Designing a nanobody against a DUF1573 domain-containing protein

The target is a DUF1573 domain-containing protein from Sandaracinus amylolyticus: MKGMHRRAALLTVLALSLSASIAHADLVPSPPPLLTIRGQDSMVTTNTGAPTHAFFTLHNGGSVPVQVRIEALVCLLPNMRLPLTVRAVLVDSRDAGRTIAVAPGQDVPIEVLFDGLSEEAARGSSWSFELRADVRGERDGRVHATSTVRRGIRHPIRHAR

The starting nanobody, numbered sequentially along its chain: QVQLQESGGGLVQPGGSLRLSCAASGSLTSDSTMGWYRQVPGKERELVATINSGGNAVFADSARGRFTISRGNAKNTVYLQMNNLKPEDTAVYYCWSFDFLRSWDRTWGQGTQVTVSS

The predicted pose of the binder on its target:
Amino acid sequence: MKGMHRRAALLTVLALSLSASIAHADLVPSPPPLLTIRGQDSMVTTNTGAPTHAFFTLHNGGSVPVQVRIEALVCLLPNMRLPLTVRAVLVDSRDAGRTIAVAPGQDVPIEVLFDGLSEEAARGSSWSFELRADVRGERDGRVHATSTVRRGIRHPIRHAR
Amino acid sequence: QVQLQESGGGLVQPGGSLRLSCAASGSLTSDSTMGWYRQVPGKERELVATINSGGNAVFADSARGRFTISRGNAKNTVYLQMNNLKPEDTAVYYCWSFDFLRSWDRTWGQGTQVTVSS
């Protein structure tokens, strides 16, 4: 897809590294973004109910500010990949929208709130979520990571002794 | 980029039925899902049903038992059979597809209006 679609901007990463008048010699694969995503494992503390949040950290390993656009969140079920609806992306407990600026060297923890994990799909004790994002800045591209949410098991009352 | 065309929406009385259809303009791989979301004005979109190429389906609680979802033989068409419709089912119904091998994110249709009213 070429698209010069905004979503297809990743397929034209070379264009973002160029002014229209600069033709670098040979076609070279674009280097990966210097922004990375790390999944943050977490727990739900109830015996029932589905997780509604997944946690990640954005890290800008580059030298210029970048913009990170959250494109998709997918629950990885044993028999299907279930796309979810992102309701909000929280930074410092505030909705930051779908595009997040990350300064050079900055770590930005994010909380991704979602819908679409039905009660049937939420049966179990562990869920993996894949976040997919686009990076625009020093080196454009696609990044992704997986975060795991587990159902916590409350210990018997140890501290009551 | 795949394009999605919905059909089958309309006006129906409470207790009635509608069948929504959605066709993708091209082939989807075996690592793909299709489904339906709906949106009531002023509210966020909510899941209705999802189906993968193998026929495994997931439903929202509000749809379970009343709606069924199926995928056509070529895997590029999805159907939502809606039975025992209620006024609260009134919404714009959006088809979507996600081919995890060919696409980075989900593709949405334009939506089709379903109105359940006496």

Every structure and binding verdict here comes from prediction, not measurement.

The first candidate makes two CDR3 substitutions, Phe100Trp and Arg106Tyr. Phe100 rests against the target's Val74, Arg81 and Pro83, while Arg106 touches Pro83 and hydrogen-bonds to the Leu84 backbone. Is this a predicted improvement over the starting design? No, it's a long step backward, with no reliable binding pose. Tryptophan may be too bulky, or tyrosine unable to replace arginine's hydrogen bond.

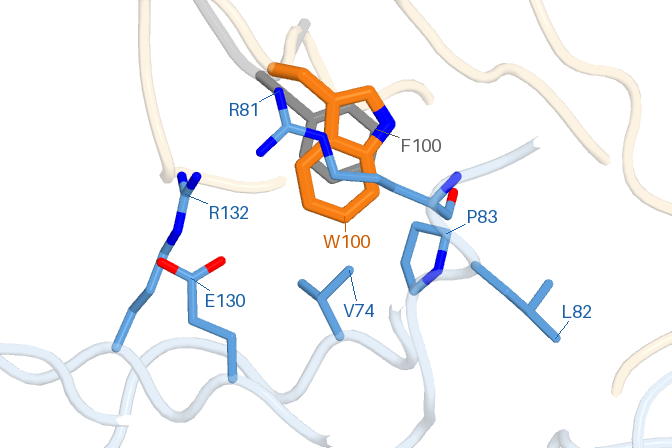
Phe100Trp near the target's Val74, Arg81 and Pro83, with the old side chain gray, the new one orange and target residues blue. Here and below, any dashes link polar atoms that lie close in one sampled model; some don't hold up in repeat predictions, and the text doesn't count them.

Next come Phe98Trp and Phe100Leu. Phe98 lies beside Phe100, against the target's Ala72, Val74, Pro83 and Arg132. Does predicted binding survive intact? No, it weakens sharply, and the placement becomes uncertain. Both replacements are hydrophobic, which suggests that shape matters too.

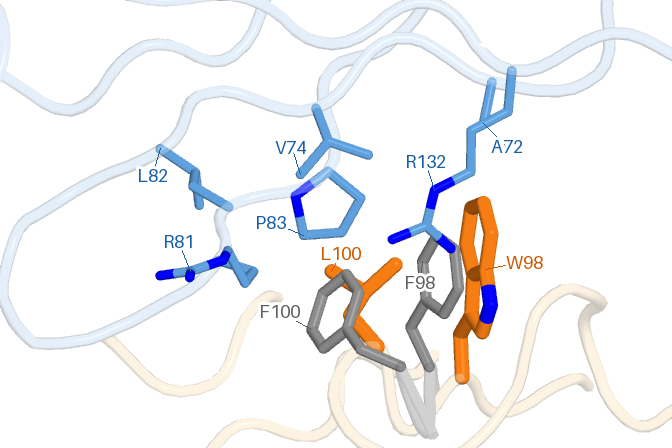
Phe98Trp and Phe100Leu beside the target's Ala72, Val74, Arg81, Pro83 and Arg132.

Now take Ala57His in CDR2 with Trp104Gln in CDR3. Ala57 only grazes the target's Glu120. Trp104 lies against Glu71, Arg132, Ala133 and Arg142 through His144, hydrogen-bonding to Asp134 and the Ala133 backbone. Can anyone tell me whether predicted affinity is lost or gained? Much is lost, and no dependable pose emerges. Removing the broad indole ring is the likelier cause, though histidine may contribute.

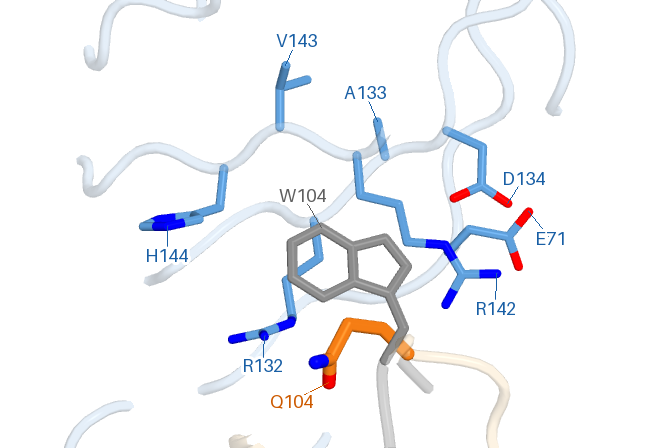
Trp104Gln among the target's Glu71, Arg132, Asp134, Arg142 and His144.

Consider Thr33Glu in CDR1 with Thr50Asn in CDR2. Thr33 brushes the target's Arg81 and Pro83, and Thr50 sits against Met80 and Leu82. Is the modelled binding tighter or looser? Far looser, with no trustworthy pose. Greater polarity probably suits this largely nonpolar stretch poorly.

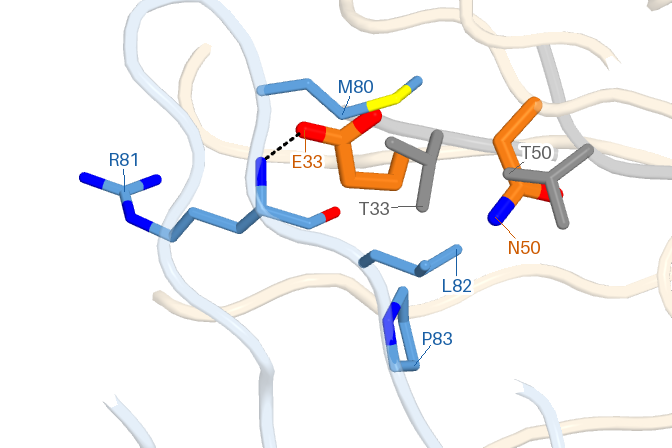
Thr33Glu and Thr50Asn along the target's Met80 through Pro83.

Suppose we try Thr33Val with Ile51Val, at a CDR2 position that scarcely reaches the target's Met80. Is that a predicted improvement? Yes, and it becomes the running best. Val33 now packs against Pro83, while Val51 remains marginal. The binder's Val58 gains contact with Leu82 and its Arg64 with Glu120, although Phe98 leaves Val74. Swapping threonine's hydroxyl for a methyl plausibly suits the proline ring, but this pair alone cannot assign credit.

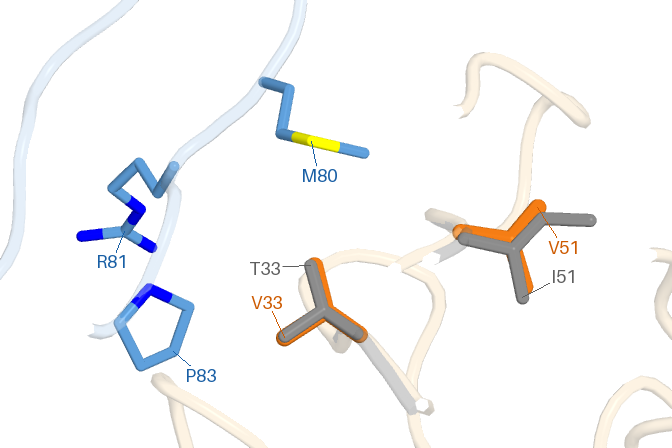
Thr33Val and Ile51Val near the target's Met80, Arg81 and Pro83.

With both valines kept, we try Phe98Met and Phe100Tyr. The two rings share the target's Pro83, with Phe98 also on Ala72 and Arg132, and Phe100 on Val74 and Arg81. Does predicted binding come through intact? No, it weakens greatly, leaving the pose in doubt. Methionine lacks a flat face and tyrosine adds a hydroxyl, and either could spoil the fit.

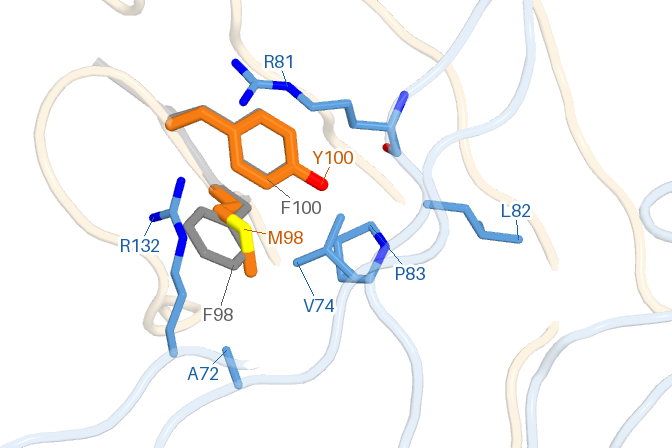
Phe98Met and Phe100Tyr beside the target's Ala72, Val74, Arg81, Pro83 and Arg132.

What about Thr29Ser with Ser103Thr? Thr29, in CDR1, has no lasting target contact, and Ser103, in CDR3, makes a backbone hydrogen bond to the target's Arg132. Would you expect affinity to be lost or gained? The prediction is a gain, so both substitutions join the running best. Ser29 remains uninvolved, Thr103 keeps the bond, and Trp104 loses a backbone hydrogen bond to Arg132. The contacts do not explain the gain.

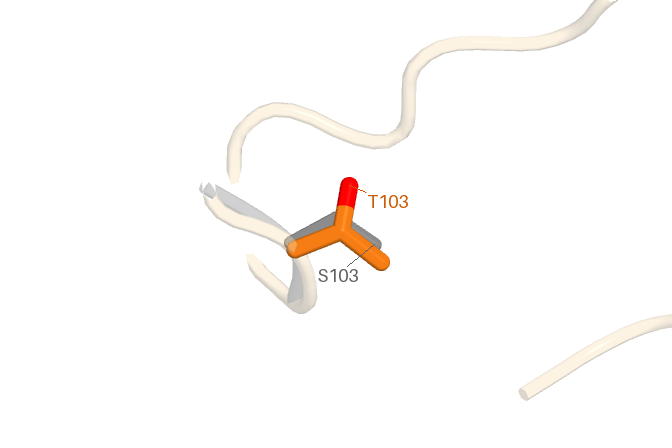
Ser103Thr in close-up, with no target residue near enough to be drawn.

Now consider Asp105Arg alone. This CDR3 aspartate sits near the target's Glu71, negative beside negative. Relative to the running best, is predicted binding tighter or looser? Looser. Arg105 forms a salt bridge with Glu71 but also approaches the target's positive Arg69. The binder's Phe100 gains a backbone hydrogen bond to Arg132, while its Leu47, Val58 and Phe59 lose contacts with Gly116, Ala121 and Ser118, respectively. Reversing the charge seems to trade one repulsion for another.

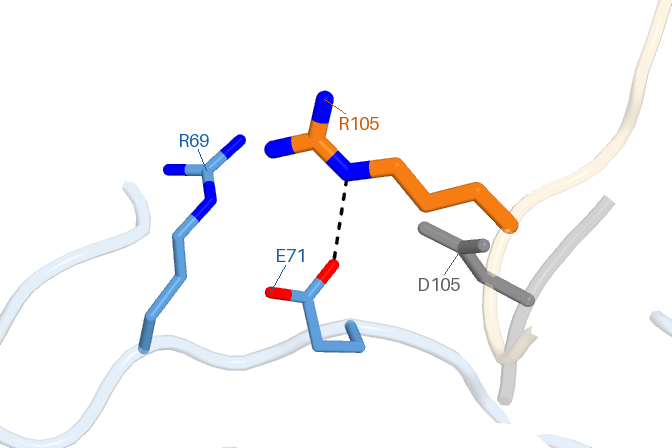
Asp105Arg near the target's Arg69 and Glu71.

The next candidate pairs Thr50Trp with Trp104Gln. Thr50 touches the target's Leu82, and Trp104 spans Glu71, Arg132, Arg142 and His144, with hydrogen bonds to Ala133 and Asp134. Does this improve on the running best? No, the prediction is far worse, without a settled pose. Gln104 has now fared badly with two different partners, which casts suspicion on it, though Trp50 could also crowd the interface.

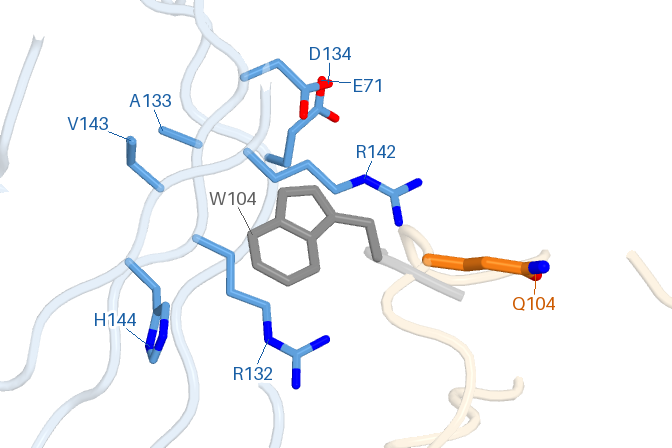
Trp104Gln beside the target's Glu71, Arg132 through Asp134, and Arg142 through His144.

Take Phe100His with Arg106His. Phe100 covers the target's Val74, Arg81 and Pro83, and Arg106 reaches Pro83 and the Leu84 backbone. Does modelled binding survive? No, it falls steeply, and no convincing pose is found. Histidine is more polar than phenylalanine and shorter than arginine, so it may fill neither role.

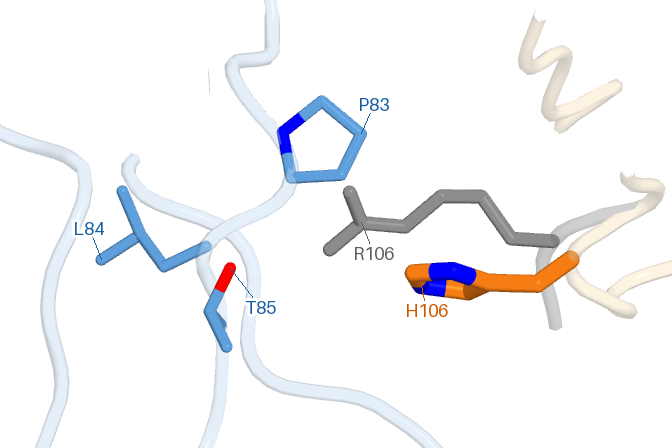
Arg106His near the target's Pro83, Leu84 and Thr85.

Now we try Thr50Ser and Thr103Ser, removing a methyl from each. Thr50 contacts the target's Leu82, and Thr103 has its backbone bond to Arg132. Who can say whether predicted affinity rises or falls? It falls. Ser50 only skims Met80 and Leu82, although Val33 picks up Met80 and Ser103 keeps the bond. Thinner packing at 50 is a plausible cause, but the reversal at 103 may also count.

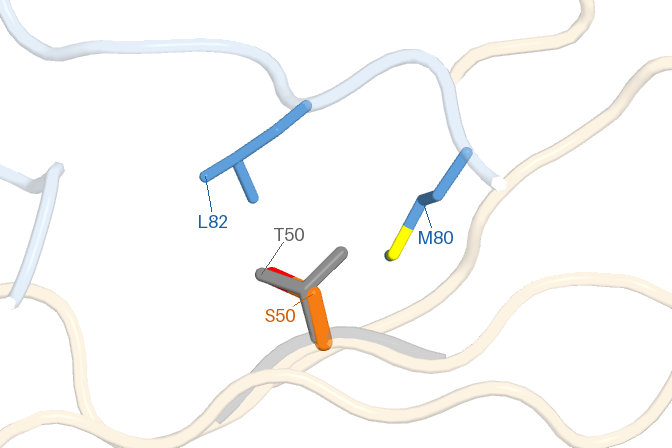
Thr50Ser beside the target's Met80 and Leu82.

Consider Val33Thr by itself, which restores the original residue where valine meets the target's Pro83. Tighter or looser, by prediction? Looser. Thr33 makes only glancing contact with Met80, Arg81 and Pro83. The binder's Asp61 gains contact with Glu119, and its Val58 loses Ala121. This isolates valine's benefit, and since the two side chains are similar in shape, its nonpolar character is the likely reason.

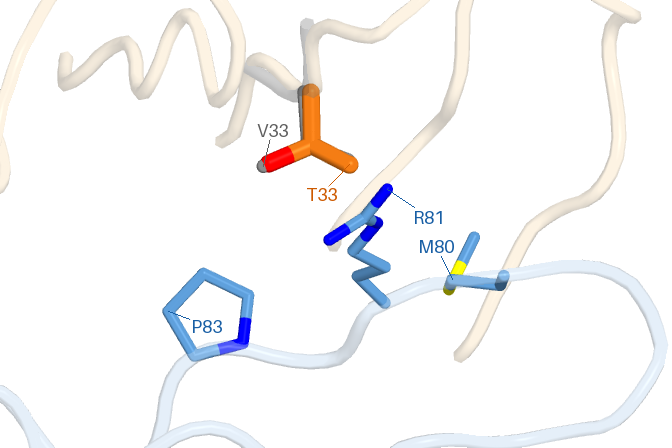
Val33Thr near the target's Met80, Arg81 and Pro83.

Next are Asn52Arg and Asp105Ala. Asn52, in CDR2, hydrogen-bonds to the backbone of the target's Asn79 and leans on Met80, while Asp105 faces Glu71. Is this a predicted improvement? No, it's a large step backward, with no reliable placement. A long arginine may be unable to reproduce asparagine's close hydrogen bond, though alanine's share is unknown.

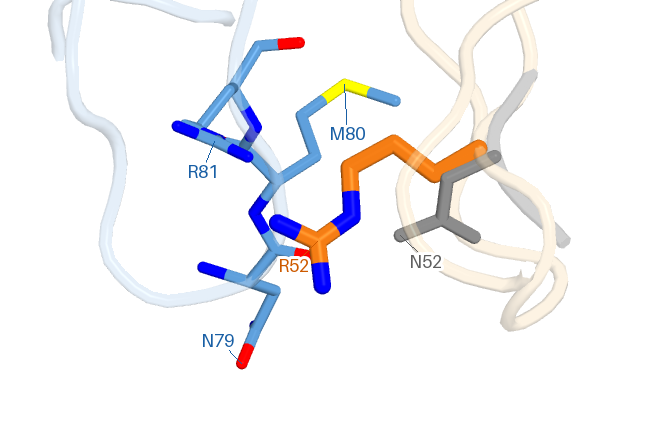
Asn52Arg beside the target's Asn79, Met80 and Arg81.

Phe98Ile, on its own, replaces the ring lying against the target's Ala72, Pro83 and Arg132. Does predicted binding stay intact? No, it weakens drastically, and the pose is unresolved. Here one substitution is responsible. A branched hydrophobic side chain apparently cannot stand in for the flat phenyl ring.

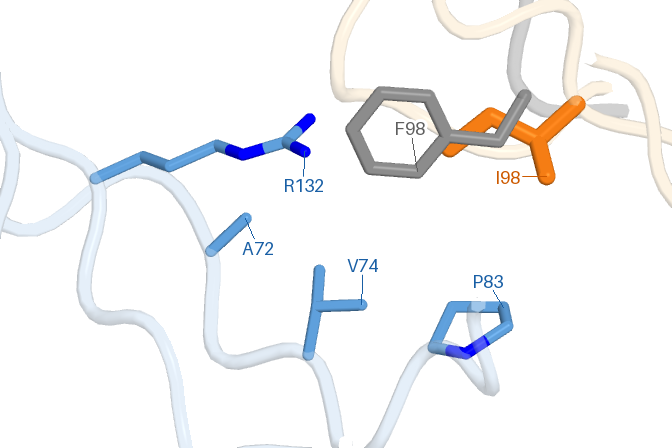
Phe98Ile among the target's Ala72, Val74, Pro83 and Arg132.

Now pair Asp31Asn with Phe98Gly. Asp31, in CDR1, forms a salt bridge with the target's Arg81, and Phe98 has the contacts just described. Can you tell me whether predicted affinity is lost or gained? It is heavily lost, with no credible pose. Removing the ring could suffice to explain this, so we cannot judge the salt bridge's worth.

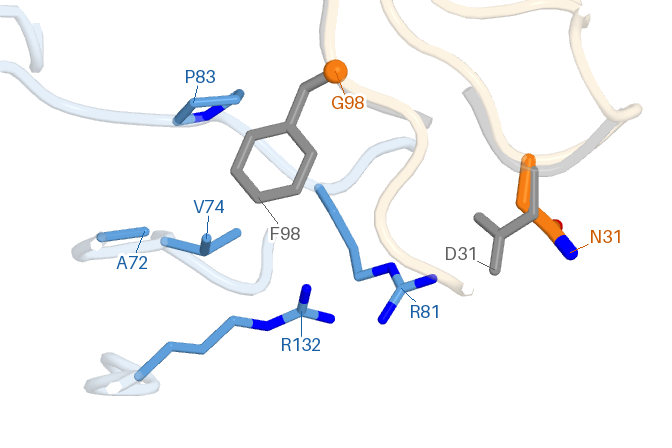
Asp31Asn and Phe98Gly with the target's Ala72, Val74, Arg81, Pro83 and Arg132.

Consider Asp105Gly, which removes the side chain near the target's like-charged Glu71. Is modelled binding tighter or looser? Tighter, and this becomes the running best. Gly105 has no steady contact of its own. Phe98 regains Val74 and Arg106 adds a hydrogen bond to the Pro83 backbone, while Trp104 loses its bond to Asp134. Glycine probably relieves the repulsion without creating another, and its flexibility may let the loop settle.

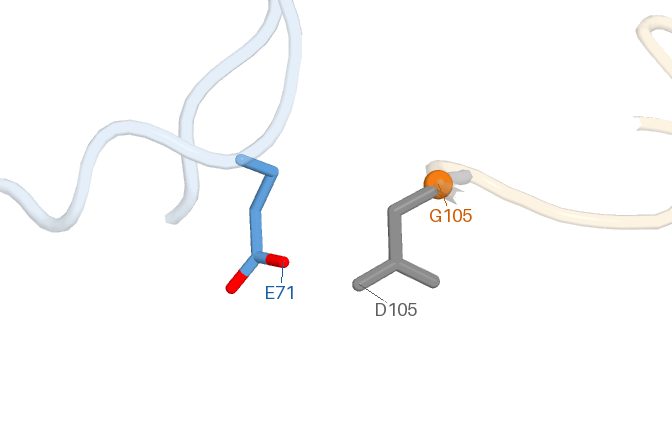
Asp105Gly near the target's Glu71.

The best design overall carries Thr29Ser, Thr33Val, Ile51Val, Ser103Thr and Asp105Gly. It is predicted to bind far better than the starting nanobody, and its modelled interface is confident.

Its sequence is: QVQLQESGGGLVQPGGSLRLSCAASGSLSSDSVMGWYRQVPGKERELVATVNSGGNAVFADSARGRFTISRGNAKNTVYLQMNNLKPEDTAVYYCWSFDFLRTWGRTWGQGTQVTVSS

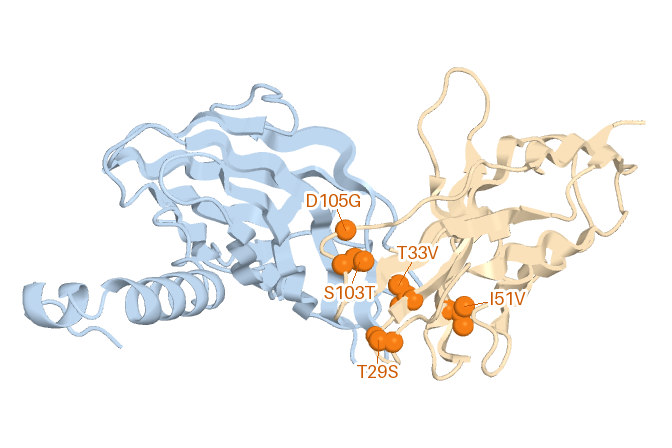
The final complex, with the target pale blue, the binder pale orange and side chains that differ from the start as orange spheres.

So what does this target want? The predictions favor close nonpolar packing around its Pro83, supplied by the binder's Val33, Trp96, Phe98 and Phe100. Valine at 33 and phenylalanine at 98 are supported by single substitutions, whereas Phe100 was only changed alongside other residues. The same caution applies to keeping the broad Trp104 against the target's Arg132 and His144, the compact Thr50 against Met80 and Leu82, and Thr103 with its backbone bond to Arg132.

Around that core, the favored design keeps polar partners. The binder's Asn52 and Arg106 hydrogen-bond to the target's backbone, and its Asp31 pairs with Arg81. In the framework, Tyr37 bonds to the target's Thr85, Glu44 pairs with Arg87 and Arg64 with Glu120, though these were never varied.

At binder position 105, the predictions favor glycine over either charged residue tried. They argue against reshaping the CDR3 aromatics, adding polarity at 33, or placing a charge beside the target's Glu71 without accounting for nearby Arg69.